# Side-chain swaps in a nanobody against a DUF86 protein

The target was a DUF86 domain-containing protein from Planctomycetota.

Target sequence: MPRSEAQRLQDMRDACERIAGFLAGMDVDAFRADQRTIRAVLYDLVVLGEAAKGISPETRARFPHVPWKAVAGMKDVATHQYHGIMLELVWETVTVRVPELLRALT

Starting nanobody, numbered sequentially rather than by an antibody scheme: DVQLQESGGGLVQAGGSLRLSCAASGSDTDFFERGWWRQAPGKEREFVARITFVGVTKLADSVKGRFTISIDSAENTLALQMNRLKPEDTAVYYCFADNGNKYWGQGTQVTVSS

Predicted structure:
């Protein structure tokens, strides 16, 4: 069964909330040292980007401030940045952009 | 492929005001954030202000209370209102935008005479 628009939006909110939970009480130095947390947030960035990619133009219009194309590209941050070269970009994404996205979707 | 174009720079006396604008054109102008950086001769480029897609702003301490960053919703352009300008604000001001890729404008000169 294909997921509904409402299910995709909920997948996005859930992924944002999981990422916030993984990072609770953590600074960037702790994040760099925590391979388990890094892998967990990268997975949820893929979930977030895939769910966003599936959102219709009509549903996107209900959230006009969300930069939908850029959000769909979050999976690329996860797939291209995992190799440690761009961990600072991952950190910026999960600590700044993801919480703002959750706010916009709630 | 995004291009940023600043406007509104110029010469102004200390205590005066200027308003900078930045227009974005290209295939993907939905940004996570937009902002302003500046560079004085012989110095490194420094942060001035940014605004995120939910309207959260941050300003450098040196400009707090004097500068305001905003998005003009009618034209979807980034603006920087600069009040009570000082000679120390003299710099090239660069528009910055981030949609997952980072883009910079060519810069606009602001000169504040004493």
């Amino acid at each position: 069964m294909p997921r509904s628009e409402a299910q995709r939006l909920q997948d996005m909110r859930d992924a944002c909330e999981r990422i916030a939970g993984f990072l609770a009480g953590m600074d960037v130095d702790a994040f760099r040292a925590d391979q388990r947390t890094i892998r967990a947030v990268l997975y949820d960035l893929v979930v977030l980007g895939e769910a966003a990619k599936g959102i219709s133009p009509e549903t996107r219009a209900r959230f006009p401030h969300v930069p939908w194309k850029a959000v769909a590209g979050m999976k690329d941050v996860a797939t291209h940045q995992y190799h440690g070269i761009m961990l600072e970009l991952v950190w910026e994404t999960v600590t700044v952009r993801v919480p703002e996205l959750l706010r916009a979707l709630t | 492929d995004v291009q940023l174009q600043e406007s509104g720079g110029g010469l102004v006396q200390a205590g005066g005001s200027l308003r900078l604008s930045c227009a974005a054109s290209g295939s993907d102008t939905d940004f996570f954030e937009r902002g302003w950086w500046r560079q004085a001769p012989g110095k490194e480029r420094e942060f001035v202000a940014r605004i995120t897609f939910v309207g959260v702003t941050k300003l450098a301490d040196s400009v707090k209370g004097r500068f305001t960053i905003s998005i003009d919703s009618a034209e979807n352009t980034l603006a920087l209102q600069m009040n009570r300008l000082k000679p120390e604000d003299t710099a090239v001001y660069y528009c910055f935008a981030d949609n997952g890729n980072k883009y910079w404008g060519q810069g606009t000169q602001v000169t504040v005479s004493s």

Every structure and binding outcome here was predicted by computer, not measured.

## F32V

The first round put valine in place of the binder's Phe32, a CDR1 residue that rested against the target's Pro67, Ala70, Val71, Met74 and Arg97. The variant was predicted to bind more weakly than the starting design. It could not be placed reliably on the target, so we can only infer that valine was too short to cover this mostly hydrophobic patch.

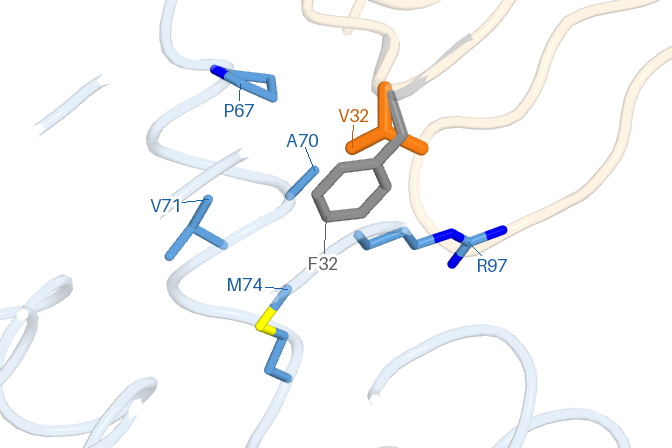
F32V laid onto the earlier pose, with the old side chain gray, the new one orange, and target residues including Pro67, Val71 and Met74 blue. Here and below, any dashes link polar atoms that lie close in one sampled model; only those that persist from model to model count as bonds in the text.

## D98K

Next, the binder's Asp98 in CDR3 became lysine. The aspartate formed a salt bridge with target Arg97 but also sat near the negative Glu92. Predicted binding weakened, and no trustworthy pose emerged. A positive charge might have suited Glu92, but it probably turned the attraction to Arg97 into repulsion.

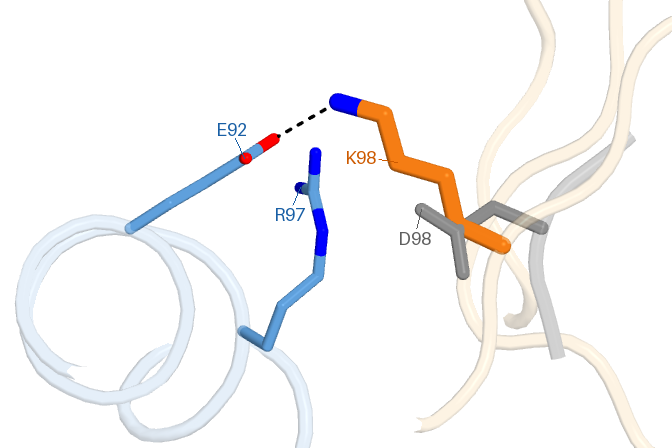
D98K beside target Glu92 and Arg97.

## F32K

Back at binder position 32, lysine replaced the ring that lay on target Val71, Met74 and their neighbours. This design, too, was predicted to bind more weakly. Its placement was uncertain, but burying a charge among nonpolar residues, next to Arg97, would plausibly be costly.

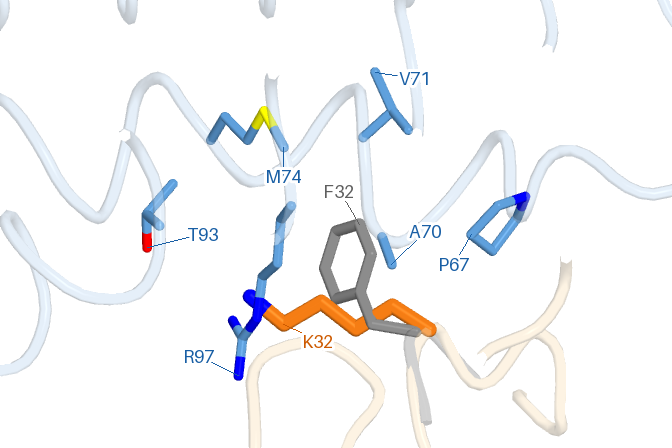
F32K on the earlier pose, near target Val71, Met74 and Arg97.

## D28E and F53L

This round paired two swaps. The binder's Asp28, which touched target Lys69, became glutamate, and its Phe53 in CDR2, which lay against target Val66, Pro67, Glu100 and Leu101, became leucine. Together they gave weaker predicted binding and no dependable pose. Losing the ring may have mattered, though the two effects could not be separated.

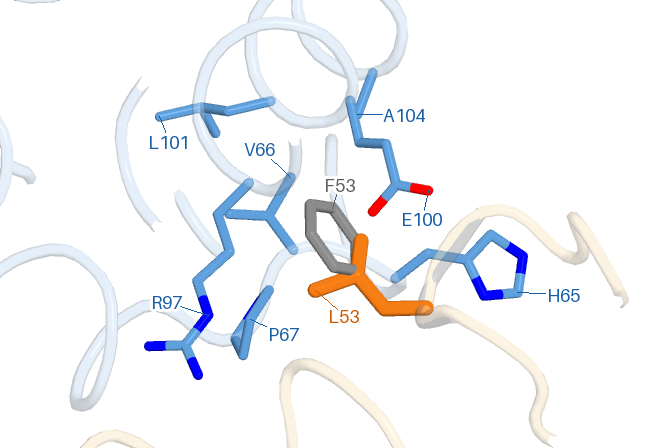
F53L on the earlier pose, among target Val66, Pro67, Glu100 and Leu101.

## F32Q

What about a neutral, polar glutamine where the binder's Phe32 met the patch around target Val71? The model predicted weaker binding and left the pose unresolved. An amide was probably a poor substitute for a broad nonpolar face.

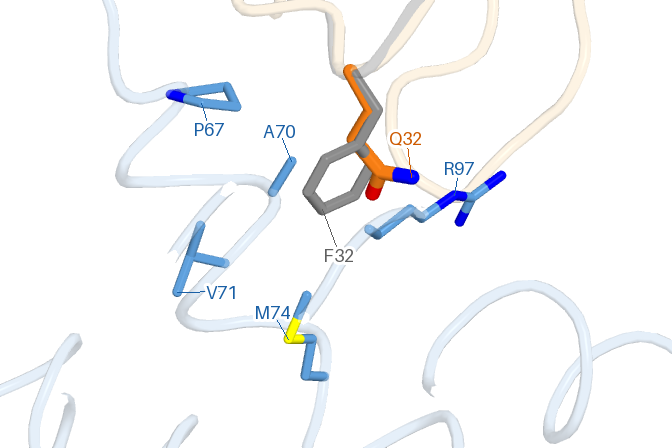
F32Q on the earlier pose, facing target Pro67, Ala70, Val71 and Met74.

## F32R and D98S

Here the binder's Phe32 became arginine and its Asp98 became serine. Both had contacted target Arg97, one by packing and the other through a salt bridge. The pair was predicted to bind more weakly, with no reliable contacts to inspect. Adding a positive charge near Arg97 while removing a negative one was a possible cause.

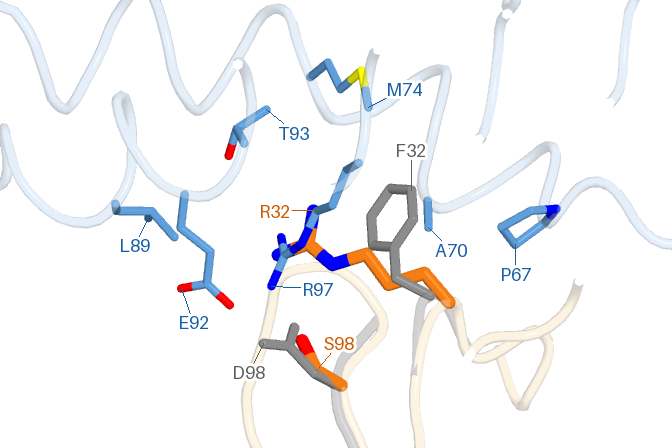
F32R and D98S on the earlier pose, with target Met74, Glu92 and Arg97.

## D30E

The binder's Asp30, which leaned on target Pro67 from CDR1, was lengthened to glutamate. Binding was predicted to weaken, and the variant found no convincing position. Since the charge was unchanged, the extra carbon may have fitted poorly.

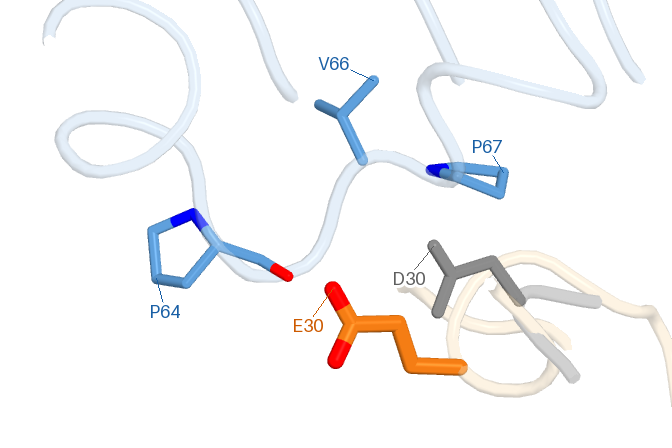
D30E on the earlier pose, near target Pro64, Val66 and Pro67.

## T52H and V54K

In CDR2, Thr52 became histidine and Val54 became lysine. Both had touched target Glu100, and the threonine had hydrogen-bonded to it. The result was weaker predicted binding with an uncertain pose. Lysine could in principle have paired with the glutamate, but either larger side chain might have disturbed the close fit.

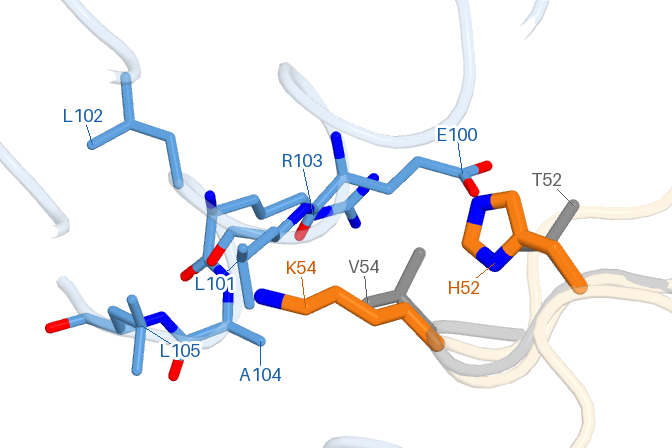
T52H and V54K on the earlier pose, by target Glu100, Arg103 and Ala104.

## F32Y

Tyrosine added a single hydroxyl to the binder's Phe32, keeping the ring that contacted target Ala70, Val71 and Met74. Even this was predicted to bind more weakly. The pose was unreliable, but perhaps the patch offered the hydroxyl neither room nor a partner.

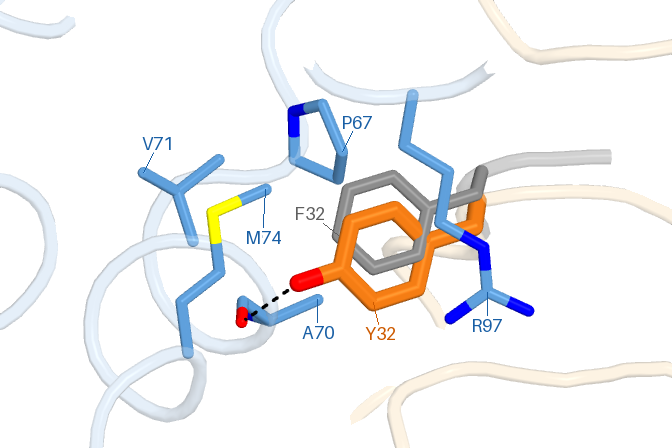
F32Y with target Pro67, Ala70, Val71, Met74 and Arg97.

## F53A

The binder's Phe53 was then cut back to alanine, removing the ring that lay on target Val66, Pro67, Glu100 and Leu101. Predicted affinity fell, and the complex was poorly defined. A methyl group presumably left much of that surface uncovered.

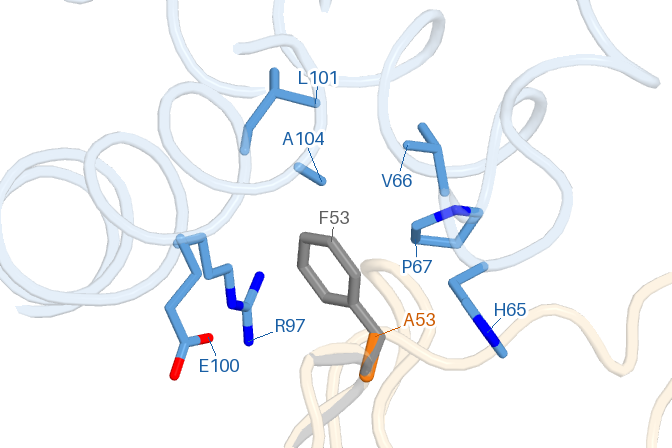
F53A on the earlier pose, among target Val66, Pro67 and Leu101.

## F53V

Valine offered a branched hydrophobic group where the binder's Phe53 met target Val66 and Leu101. It was also predicted to bind more weakly than the start, without a settled pose. It probably lacked the ring's reach.

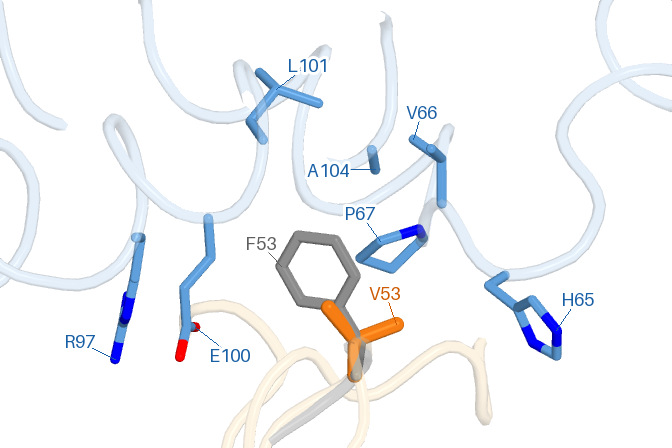
F53V on the earlier pose, facing target Val66, Glu100 and Leu101.

## F32L

Leucine kept binder position 32 nonpolar, where phenylalanine had stretched from target Pro67 to Met74. Once more the prediction was weaker binding, with no credible placement. This suggested that the flat shape of the ring mattered along with its hydrophobicity.

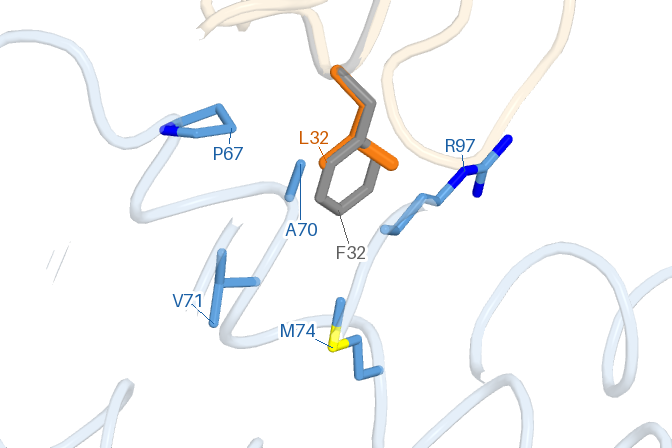
F32L on the earlier pose, near target Pro67, Val71 and Met74.

## F53M

Methionine, long and flexible, took over from the binder's Phe53 beside target Pro67 and Leu101. The variant was expected to bind more weakly, and its contacts could not be assigned. A flexible chain may have filled this space less well than a rigid ring.

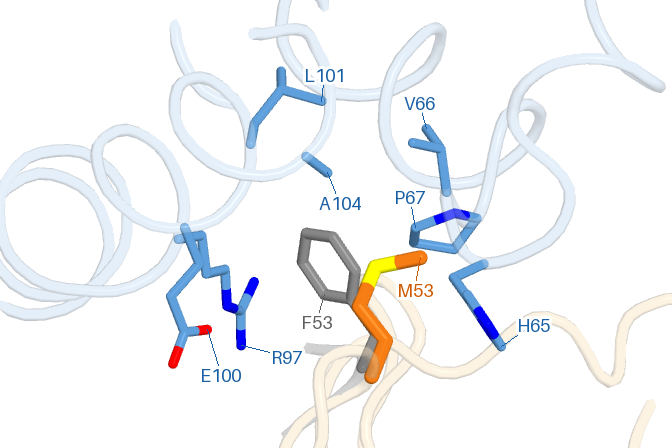
F53M on the earlier pose, with target Val66, Pro67 and Leu101.

## T52I and F53M

The same methionine swap was combined with isoleucine in place of the binder's Thr52, the hydrogen-bond partner of target Glu100. Predicted binding was again weaker than the start, and the pose was in doubt. Isoleucine, which has no hydroxyl for that bond, evidently did not make up for the missing ring.

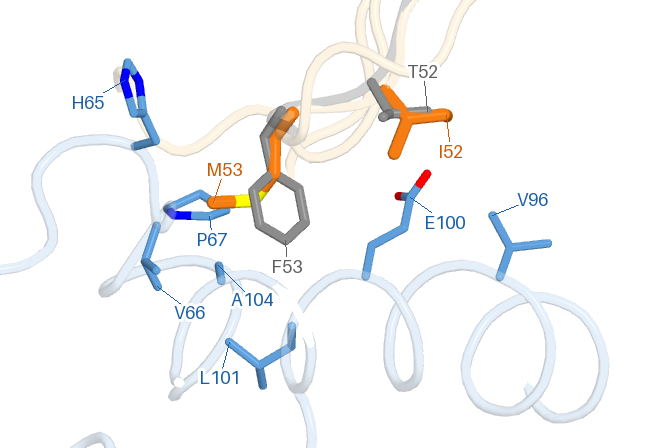
T52I and F53M on the earlier pose, near target Val66, Glu100 and Leu101.

## T52S

The binder's Thr52, which both pressed against target Glu100 and hydrogen-bonded to it, now became serine. This design was predicted to bind more tightly. Ser52 kept the hydrogen bond and gave up the packing contact. Dropping the methyl group may have let the hydroxyl sit more comfortably, although the contacts alone did not explain the gain. T52S was carried forward in the best design so far.

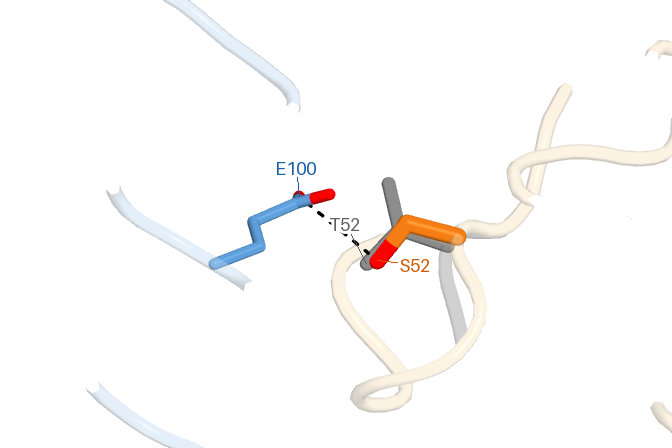
T52S beside target Glu100.

## F32D and F53N

On that background, the binder's Phe32 became aspartate and its Phe53 became asparagine, replacing both rings that met target Pro67 and the nonpolar residues around it. The variant was predicted to bind far more weakly than the best design so far and could not be positioned with confidence. Two small polar groups likely stripped the interface of its hydrophobic core. Both phenylalanines stayed.

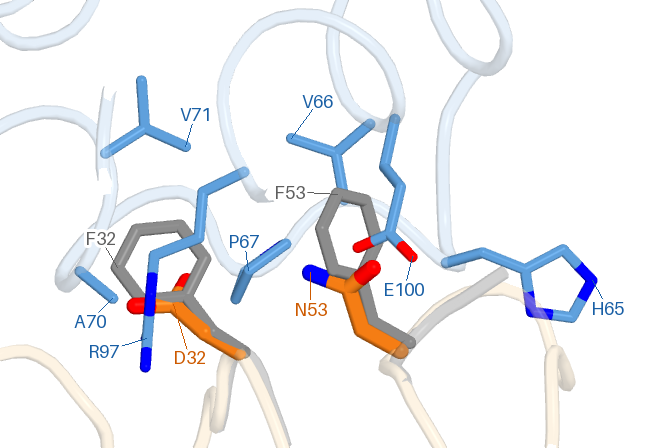
F32D and F53N on the earlier pose, with target Val66, Pro67, Val71 and Arg97.

## D28N

The binder's Asp28, lying against target Lys69, was swapped for asparagine, similar in shape but uncharged. Tighter binding was predicted. Asn28 still touched Lys69, and nearby the binder's Ser27 made a backbone hydrogen bond to that lysine, as it had in the starting design. The binder's Asp30 gained both packing against Lys69 and a hydrogen bond to its backbone. Removing one charge from an acidic loop may have helped it settle. D28N joined T52S.

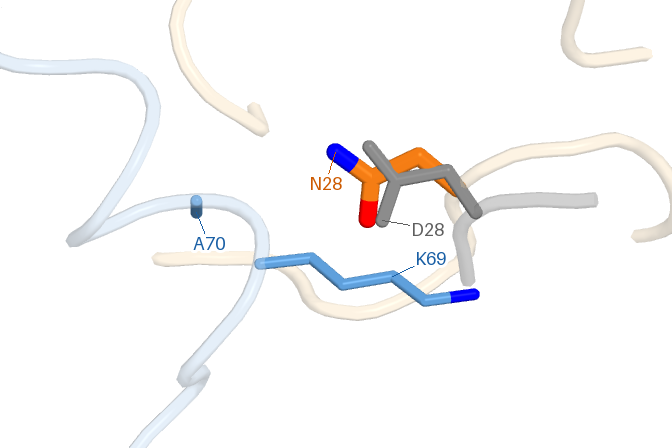
D28N next to target Lys69 and Ala70.

## V56I and G100N

In this round the binder's Val56 in CDR2, which grazed target Arg103, became isoleucine, and its Gly100 in CDR3, which just reached target Leu89, became asparagine. The design was predicted to bind far more tightly than the best so far, and both swaps were kept. Ile56 only brushed target Glu100 and Arg103, whereas the binder's Asn100 hydrogen-bonded to the backbone of target Ala70 and rested on Val77. Those contacts suggested a new anchor for CDR3, but neither swap was tested alone, so the credit belonged to the pair.

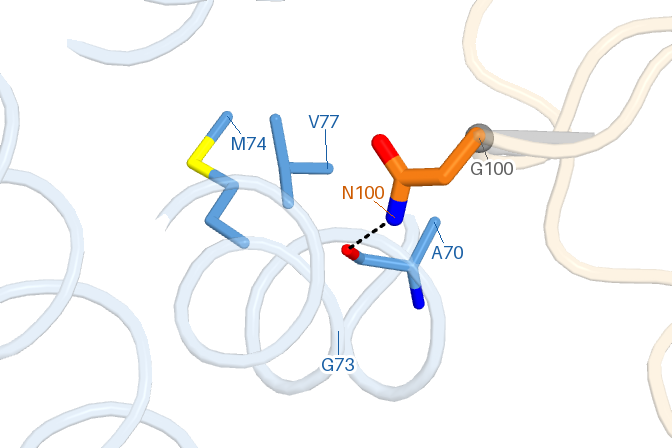
G100N with target Ala70, Gly73, Met74 and Val77.

## T52S, D28N, V56I and G100N together

The best design overall carried these four swaps. It was predicted to bind far more tightly than the start, with a confidently modelled interface.

Final sequence: DVQLQESGGGLVQAGGSLRLSCAASGSNTDFFERGWWRQAPGKEREFVARISFVGITKLADSVKGRFTISIDSAENTLALQMNRLKPEDTAVYYCFADNNNKYWGQGTQVTVSS

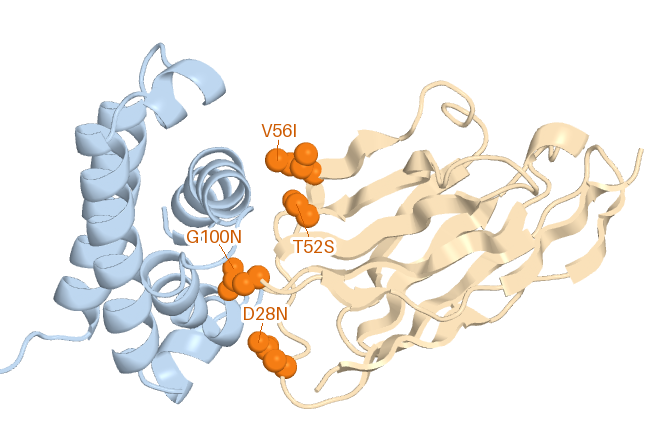
The whole final complex, with the target pale blue, the binder pale orange and the swapped side chains as orange spheres.

So what did this target want? The predictions favored phenylalanine at binder positions 32 and 53, covering the nonpolar surface around target Pro67. Every replacement tried at either position, even tyrosine at 32, gave weaker predicted binding.

Around those rings, they favored compact polar side chains on the binder: serine at 52 to hydrogen-bond with target Glu100, and asparagine at 28 and aspartate at 30 beside target Lys69. Asparagine at 100, reaching target Ala70 and Val77, was favored in company with isoleucine at 56. Salt bridges completed the final model, from the binder's Glu33 and Asp98 to target Arg97, and from its Lys102 to target Glu92.

The predictions argued against lysine at 98, glutamate at 30, and the bulkier pairing of histidine at 52 with lysine at 54. Overall, they favored leaving the two rings intact and refining the contacts around them.